The target was an IrrE N-terminal-like domain-containing protein from Clostridium, possibly a single domain of it: MDNINIIVAKLINKYCTNDPFEIANEFGINTIMCPLGNIKGHYLIIANEKVFFINSDLSQIDKTIVCAAILGHTILYSDLTTFCLNLDFNKQIRQFIIELLDNIIL

The starting binder was an antibody Fv: VH: QVQLVQSGAEVKKPGASVKVSCKASGYTLTYPSVHWVRQAPGQGLEWMGRISLYSGKTKYAPRLQDRVTMTRDTSTSTVYMELSSLRSEDTAVYYCAREYLLEGFYWGQGTTVTVSS VL: DVVMTQSPLSLPVTLGQPASISCKSSQSQQRRDNIVDLNWFQQRPGQSPRRLIYWNSNRASGVPDRFSGSGSGTDFTLKISRVEAEDVGVYYCMQDFPKTWTFGQGTRLEIK

The two are predicted to dock like this:
């Protein structure tokens, strides 16, 4: 696996955007906003396609951060059978978010 | 598994137009970009353009931009490529293609368009 | 106006021998130092193309490890460590420049 900064640079260069919702769409991933209680976001595999669920109660900034986190998790921990019910913001995911969203958003 | 299913073969006369469809089979909630690539008999691959199913934005190869139009129907997850003012050199197999995640790359089965007088 | 130039255009190879295909871009990528999205495709006779390599050197799922990609800047190489009968076909490089694709002209690999 490449370094996270290289991975993010490739994504931004390829898609001409740092918007995680646009990148997810180009990946063929649908994002669904719905109430999730105290869960920020997660993903599931539905009909053999990955779908992001993001808590509709979050601020727009937090929705963007969560989308970046789920996108980072998808890329860095690419396990086809795994779903993530409660997203973990470990060091690697935090680095991915920071690299993609230009530190200012965090 | 995403499969891209294209419309059937076409025979056209010079000066006519052709419209080829490309639909993702199965359950499709996504709006990815779809690219069109053609291959004349015995020749290499030529990129024609792309359309975002999400935004509808297009980018065409400069050599074709005056004759190619790409459209979408989000309700059916279908994209269309129309090539006008056909010439014999437009005889080719036309492919749609898209990506899935980092490593997935899917091609349609191809649509043969024959332009003959 | 990017042109991708492959060499050789025809590559006869003895089974079990290595093969090497070169791809050169007319334009260097200058974004974020050494970031290049170069792809290699295989097209077997009568079939749609199949991606072998993405991001210069990453093998796509299901691609045998005898295939490897390398290169940077304007010069890229696909290598097959030992050619097998199933490797017959045409190989294309493709630069995925933002919003556009540019293919090389193809290299036909044949068994002698």
């Amino acid at each position: 696996m490449d370094n996270i900064n290289i991975i993010v640079a490739k994504l931004i260069n390829k898609y001409c955007t740092n918007d995680p919702f646009e990148i997810a769409n180009e990946f063929g991933i649908n994002t669904i906003m719905c109430p999730l209680g105290n869960i920020k976001g997660h993903y599931l595999i539905i009909a053999n396609e990955k779908v992001f669920f993001i808590n509709s109660d979050l601020s727009q900034i937090d929705k963007t951060i969560v989308c970046a986190a789920i996108l980072g998790h998808t890329i860095l921990y690419s396990d086809l059978t795994t779903f993530c019910l409660n997203l973990d913001f470990n060091k690697q995911i935090r680095q991915f978010i920071i690299e993609l969203l230009d530190n200012i958003i965090l | 598994q995403v499969q891209l299913v294209q419309s059937g073969a076409e025979v056209k006369k010079p000066g006519a137009s052709v419209k080829v469809s490309c639909k993702a089979s199965g359950y499709t909630l996504t709006y990815p970009s779809v690219h069109w690539v053609r291959q004349a008999p015995g020749q290499g691959l030529e990129w024609m353009g792309r359309i975002s199913l999400y935004s509808g934005k297009t980018k065409y190869a400069p050599r074709l931009q005056d004759r190619v139009t790409m459209t979408r129907d989000t309700s059916t997850s279908t994209v269309y490529m129309e090539l006008s003012s056909l010439r014999s050199e437009d005889t080719a197999v036309y492919y749609c293609a898209r990506e899935y995640l980092l490593e997935g790359f899917y091609w349609g089965q191809g649509t043969t368009v024959t332009v003959s007088s | 106006d990017v042109v991708m130039t492959q060499s050789p255009l025809s590559l006869p190879v003895t089974l079990g021998q290595p093969a090497s295909i070169s791809c050169k871009s007319s334009q260097s990528q200058q974004r974020r130092d050494n970031i290049v999205d170069l792809n290699w495709f295989q097209q077997r006779p009568g079939q749609s193309p199949r991606r072998l390599i993405y991001w210069n050197s990453n093998r796509a799922s299901g691609v045998p490890d005898r295939f490897s990609g390398s290169g940077s800047g304007t010069d890229f190489t696909l290598k097959i460590s030992r050619v097998e009968a199933e490797d017959v076909g045409v190989y294309y490089c493709m630069q995925d420049f933002p919003k556009t694709w540019t293919f090389g002209q193809g290299t036909r690999l044949e068994i002698k």

Binder residues carry H: or L: for the heavy or light chain and are numbered sequentially along each; residues without a prefix are the target's. All structures and outcomes here were computed, and none was measured.

In the starting model, the heavy chain covered the target from Asn25 to Asn30, where a helix runs through a loop into a strand, and reached Ala47, Glu49 and Lys50. The light chain lay along the helix bearing Ile7, Lys10, Asn13 and Lys14, and met Cys16 just beyond it. Salt bridges joined H:Arg50 to Glu26, and both H:Glu99 and the light-chain pair L:Asp37 and L:Asp96 to Lys14. Each candidate made one replacement in the baseline, the best design up to that point.

## Candidate 1: H:Ser52→Gln

The sequence containing H:Ser52→Gln was predicted to bind the target more loosely than the baseline. The serine, in CDR-H2, had no consistent contact with the target, and the glutamine variant could not be placed reliably. A longer side chain may have crowded the surroundings of the loop, though there were no contacts to confirm this. Serine stayed.

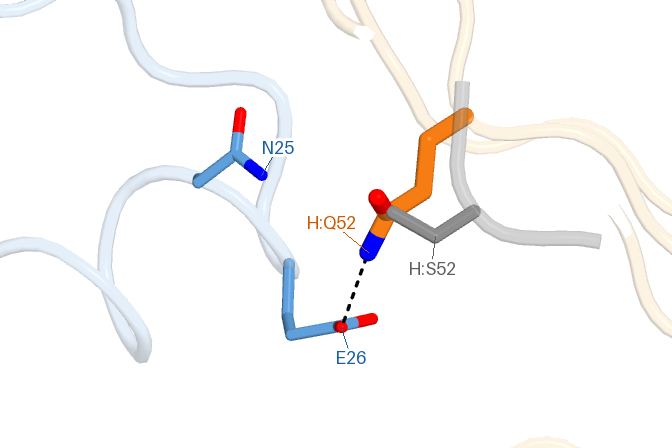
H:Ser52→Gln near Asn25 and Glu26, with the old side chain in gray, the new one in orange and target residues in blue. Throughout, dashed lines are the polar contacts of just the one model drawn; the text goes by what most predictions agree on, which may be fewer bonds.

## Candidate 2: L:Pro98→Met

The L:Pro98→Met variant's predicted binding paralleled the baseline's. Both residues rested against Cys16 from CDR-L3. Elsewhere, H:Pro32 came against Glu26 and L:Lys99 against Tyr15, while the salt bridge from H:Arg50 to Glu26 disappeared. The added packing and the lost charge pair may have offset each other, and the replacement was not kept.

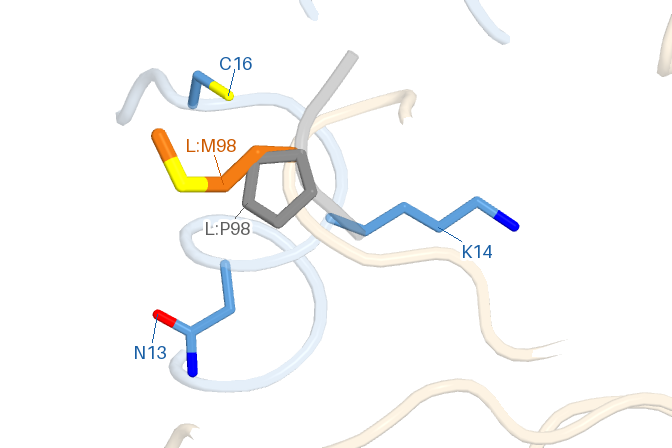
L:Pro98→Met beside the target's Asn13, Lys14 and Cys16.

## Candidate 3: L:Ile35→Ala

L:Ile35→Ala was computed to be roughly neutral for binding. The CDR-L1 isoleucine lay on Ala9, Lys10 and Asn13, and alanine kept Ala9 and Lys10 while giving up Asn13. L:Asn34 now met Ile6, and the backbone of H:Leu29 hydrogen-bonded to Glu49. A small nonpolar side chain appeared sufficient on this helix face, but it offered no advantage and the baseline stood.

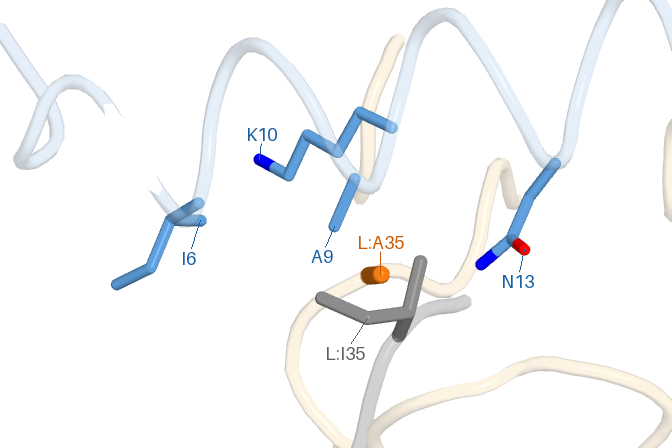
L:Ile35→Ala with the target's Ile6, Ala9, Lys10 and Asn13.

## Candidate 4: H:Tyr27→Leu

With H:Tyr27→Leu, recognition of the target was expected to continue essentially unaltered. The CDR-H1 tyrosine had leaned on Ala47, whereas leucine only grazed Glu49. The ring's contact with that target loop therefore seemed to contribute little. Tyrosine was retained.

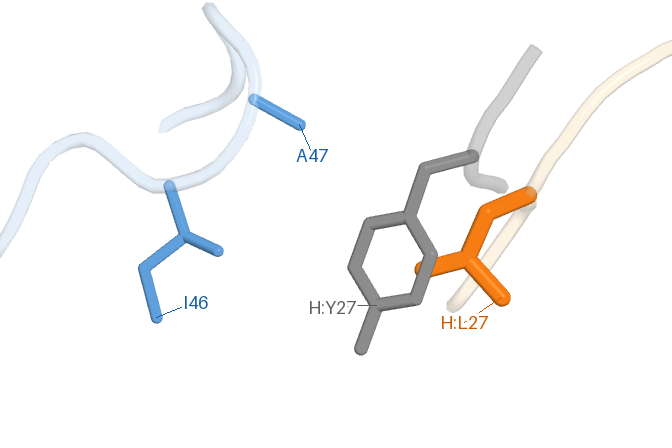
H:Tyr27→Leu next to the target's Ile46 and Ala47.

## Candidate 5: L:Lys99→Val

The sequence containing L:Lys99→Val was predicted to bind far more loosely. This CDR-L3 lysine made only glancing contact with Lys14 and Cys16, yet the valine variant yielded no trustworthy complex. Such light contacts did not explain so large a loss. One possibility is that valine, which branches close to the backbone, disturbed the shape of the loop. The replacement was dropped.

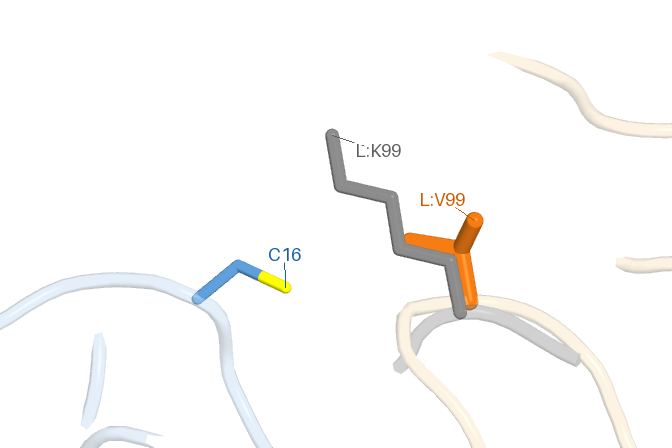
L:Lys99→Val near Cys16, with the variant laid onto the baseline's pose.

## Candidate 6: H:Ser33→Asp

In modelled binding, the H:Ser33→Asp variant ran about level with the baseline. Serine in CDR-H1 had hydrogen-bonded to Glu26; aspartate bonded to Tyr15 instead, and the antibody sat differently on the target. Repulsion between the new carboxylate and Glu26 could have prompted the shift, so the tie did not show that aspartate suited the original arrangement. Serine remained.

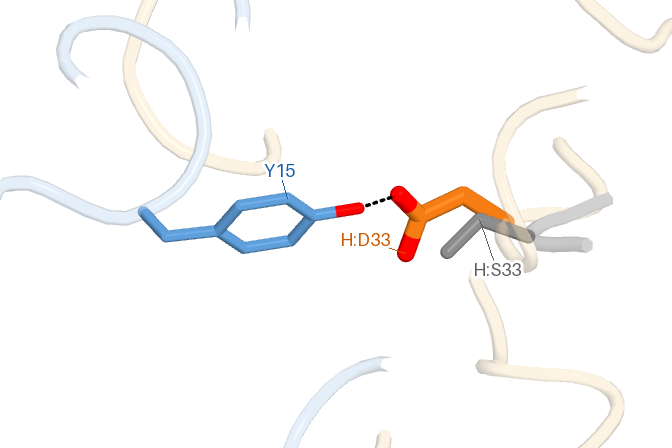
H:Ser33→Asp beside Tyr15, with the old binder laid onto the new pose.

## Candidate 7: H:Leu102→Phe

H:Leu102→Phe was predicted to be detrimental to binding. Leucine in CDR-H3 touched Phe27, and the larger ring extended that contact to Leu11 and Ile75. However, L:Trp55 lost Leu11, L:Ile35 lost Ala9, and the backbone of H:Tyr31 lost its hydrogen bond to Asn25. The ring suited this hydrophobic patch chemically but apparently occupied it at the expense of other binder residues. It was not adopted.

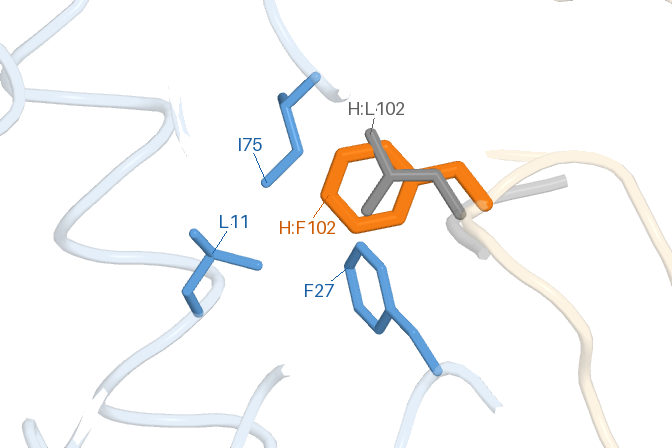
H:Leu102→Phe among the target's Leu11, Phe27 and Ile75.

## Candidate 8: L:Pro98→Asn

With L:Pro98→Asn, recognition of the target was expected to improve. Asparagine preserved the contact with Cys16 and added a hydrogen bond between its own backbone and that of Asn13. L:Phe97 also settled against Asn13, L:Ile35 reached Ile6, and H:Thr30 bonded to the backbone of Gly28.

Proline restricts the main chain and has no amide hydrogen, so its removal may have helped CDR-L3 pair with the end of the helix. Methionine had also removed it without benefit, which suggested that the compact polar side chain mattered too. This candidate became the baseline.

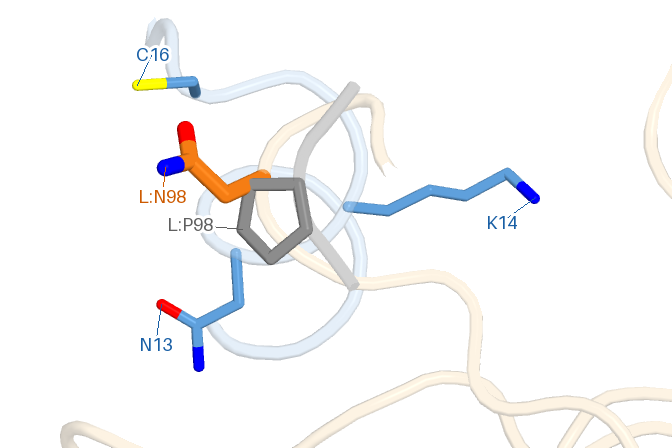
L:Pro98→Asn with the target's Asn13, Lys14 and Cys16.

## Candidate 9: H:Pro32→Gly

The sequence containing H:Pro32→Gly was predicted to bind more tightly. Proline in CDR-H1 had only brushed Asn25, while glycine formed a main-chain hydrogen bond with that residue's backbone. The neighbors rearranged as well: H:Thr30 lost its contacts with Gly28 and Ile29, including the hydrogen bond, and H:Tyr31 took over that surface and hydrogen-bonded to Asn30.

Glycine's flexibility and lack of a side chain plausibly let the loop approach the target in a shape that proline could not adopt. The replacement was carried forward alongside L:Asn98.

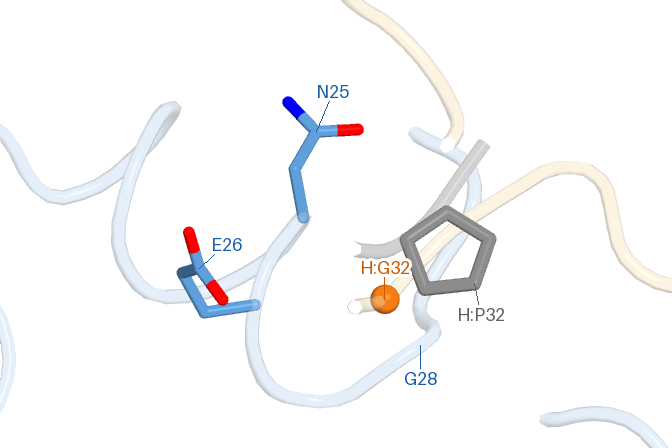
H:Pro32→Gly beside the target's Asn25, Glu26 and Gly28.

## Candidate 10: H:Thr28→Arg

The H:Thr28→Arg variant's computed binding roughly matched the baseline's. Threonine in CDR-H1 had marginal contact with Glu49. Arginine could in principle have paired with that acid, but it found no lasting partner on the target, perhaps remaining in solvent. The baseline kept threonine.

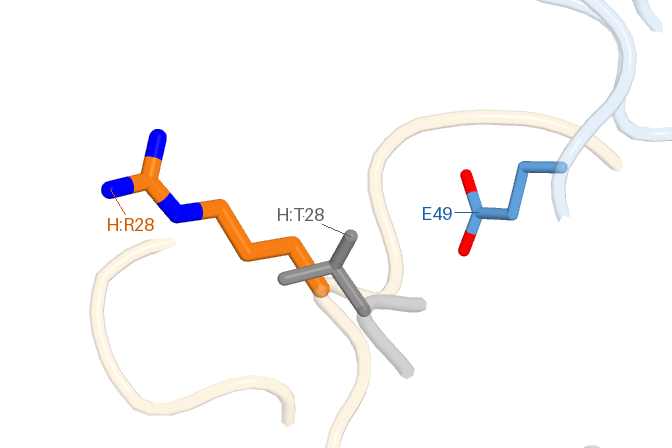
H:Thr28→Arg near the target's Glu49.

## Candidate 11: L:Asn98→Arg

L:Asn98→Arg was likely, according to the prediction, to harm binding. Arginine retained both the Cys16 contact and the backbone pairing with Asn13, and added a backbone hydrogen bond with Lys14, so the contacts did not account for the decline. A long, positively charged side chain may have been unwelcome so close to Lys14. Asparagine stayed.

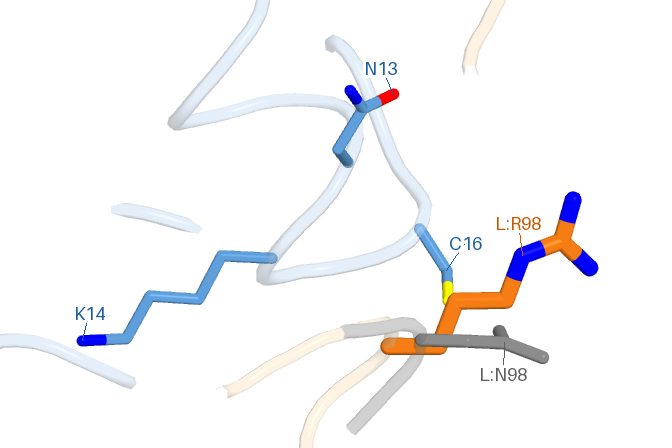
L:Asn98→Arg alongside the target's Asn13, Lys14 and Cys16.

## Candidate 12: H:Gly32→Lys

With H:Gly32→Lys, recognition of the target was expected to deteriorate. Lysine lay against Gly28 but lacked glycine's backbone bond to Asn25. H:Tyr31 lost its hold on Gly28 and Ile29 and its hydrogen bond to Asn30, although L:Ile35 gained contact with Ile6. Together with the proline result, this suggested that a side chain here interfered with the seating of the neighboring tyrosine. Glycine was kept.

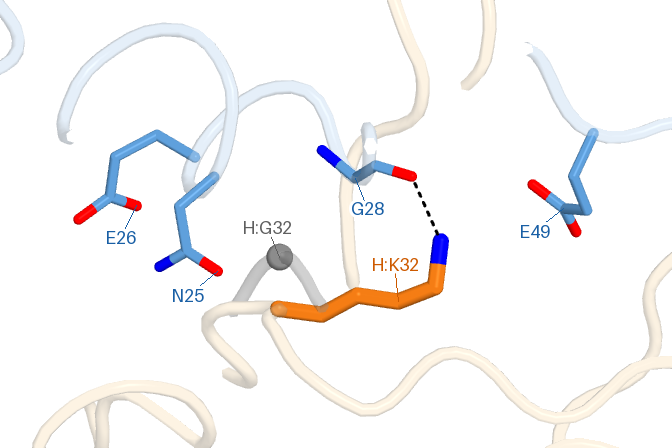
H:Gly32→Lys with the target's Asn25, Glu26, Gly28 and Glu49.

## Candidate 13: H:Ser52→Tyr

The sequence containing H:Ser52→Tyr was predicted to bind much more loosely. In this baseline the serine just reached Glu26, and with tyrosine no dependable binding arrangement emerged. Glutamine and tyrosine differ in chemistry but are both larger than serine, so limited room was the simplest inference from the two candidates. The baseline was unchanged.

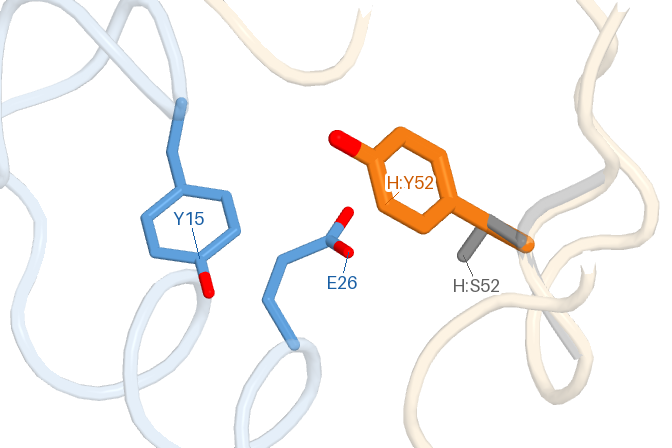
H:Ser52→Tyr near Tyr15 and Glu26, with the variant superimposed on the baseline's pose.

## Candidate 14: L:Asp37→Val

The L:Asp37→Val variant outperformed the baseline in predicted binding. The CDR-L1 aspartate had formed a salt bridge with Lys14, whereas valine sat against Lys10. Elsewhere, H:Leu102 lost its contact with Phe27.

Lys14 still paired with H:Glu99 and L:Asp96, so another acid may have added little while being costly to strip of water. Valine could instead offer a nonpolar surface to the hydrocarbon stem of Lys10. The replacement joined the baseline.

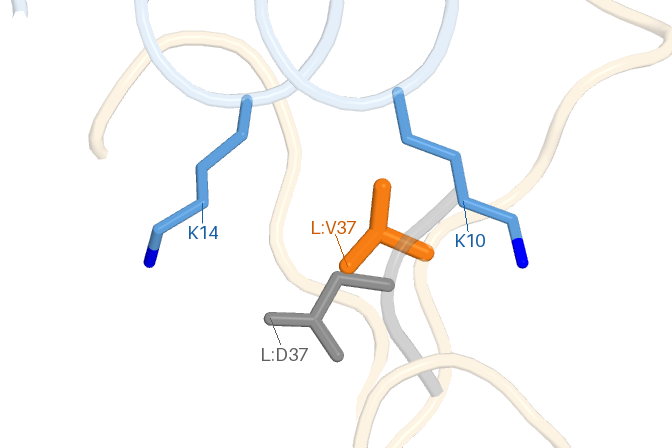
L:Asp37→Val beside the target's Lys10 and Lys14.

## Candidate 15: L:Asp96→Ser

L:Asp96→Ser was computed to be severely detrimental to binding. The CDR-L3 aspartate both pressed against Lys14 and formed a salt bridge with it, and the serine variant could not be positioned with confidence. Serine is shorter and uncharged, so it probably could not sustain that pairing. The earlier removal of L:Asp37 may have made this acid more important, but the replacement was tried only in that background. Aspartate remained.

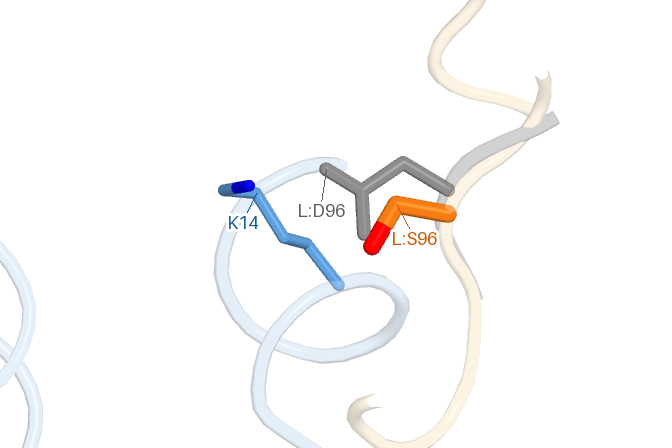
L:Asp96→Ser near Lys14, with the variant laid onto the baseline's pose.

## Candidate 16: L:Ile35→Asn

With L:Ile35→Asn, recognition of the target was expected to deteriorate sharply. Isoleucine had covered Ala9 and Lys10 while its backbone hydrogen-bonded to Asn13; the asparagine variant's placement was uncertain. Since alanine had been tolerated on an earlier baseline, polarity seemed a likelier cause than reduced size, with an amide poorly suited to this nonpolar contact. Isoleucine was retained.

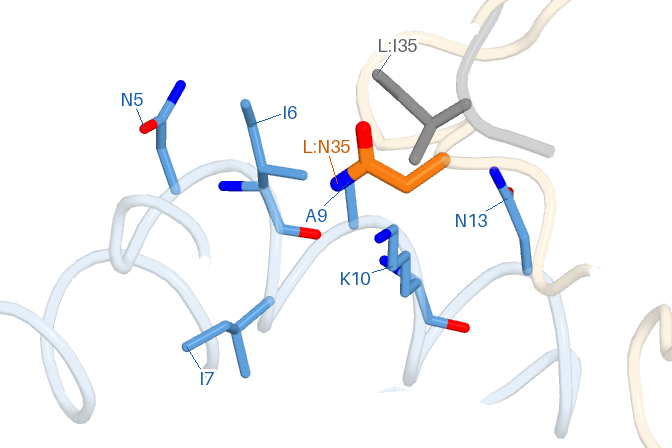
L:Ile35→Asn near Ile6, Ala9, Lys10 and Asn13, with the variant superimposed on the baseline's pose.

## The best design and the target's preferences

The best design combined L:Pro98→Asn, H:Pro32→Gly and L:Asp37→Val: VH: QVQLVQSGAEVKKPGASVKVSCKASGYTLTYGSVHWVRQAPGQGLEWMGRISLYSGKTKYAPRLQDRVTMTRDTSTSTVYMELSSLRSEDTAVYYCAREYLLEGFYWGQGTTVTVSS VL: DVVMTQSPLSLPVTLGQPASISCKSSQSQQRRDNIVVLNWFQQRPGQSPRRLIYWNSNRASGVPDRFSGSGSGTDFTLKISRVEAEDVGVYYCMQDFNKTWTFGQGTRLEIK

Its predicted binding was far better than that of the starting antibody, and its interface was modelled with confidence.

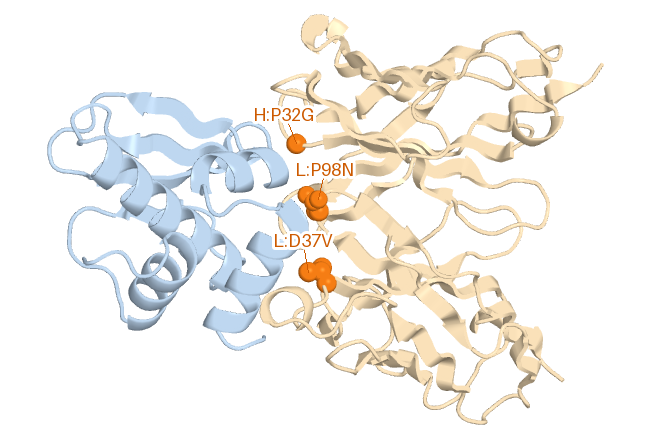
The whole final complex, with the target in pale blue, the binder in pale orange and the side chains that differ from the start as orange spheres.

On the helix carrying Lys10 and Lys14, the predictions favored treating the two lysines differently. Lys14 paired with the acids L:Asp96 and H:Glu99, while Lys10 was covered by the nonpolar L:Ile35, L:Val37 and L:Trp55. At the end of that helix, L:Asn98 and L:Lys99 bonded backbone to backbone with the target. Asparagine was the best residue tried at L:98, and lysine was much preferred to valine at L:99.

From Asn25 to Asn30, the predictions favored glycine at H:32, with H:Tyr31 lying across Gly28, Ile29 and Asn30, and a small serine at H:52. H:Ser33 and H:Arg50 held Glu26, and H:Tyr100 and H:Leu101 covered Phe27 through Ile29. The roles of H:Tyr31, H:Arg50, H:Glu99, H:Tyr100, H:Leu101 and L:Trp55 rested on modelled contacts alone, since none was replaced. H:27 and H:28 each tolerated the replacement tried.

The predictions argued against bulk at H:52, proline or lysine at H:32, phenylalanine at H:102, arginine at L:98, a polar amide at L:35 and loss of the acid at L:96. Overall, they favored loops able to pair with the target's backbone, nonpolar cover for Lys10, and complementary charges at Lys14 and Glu26.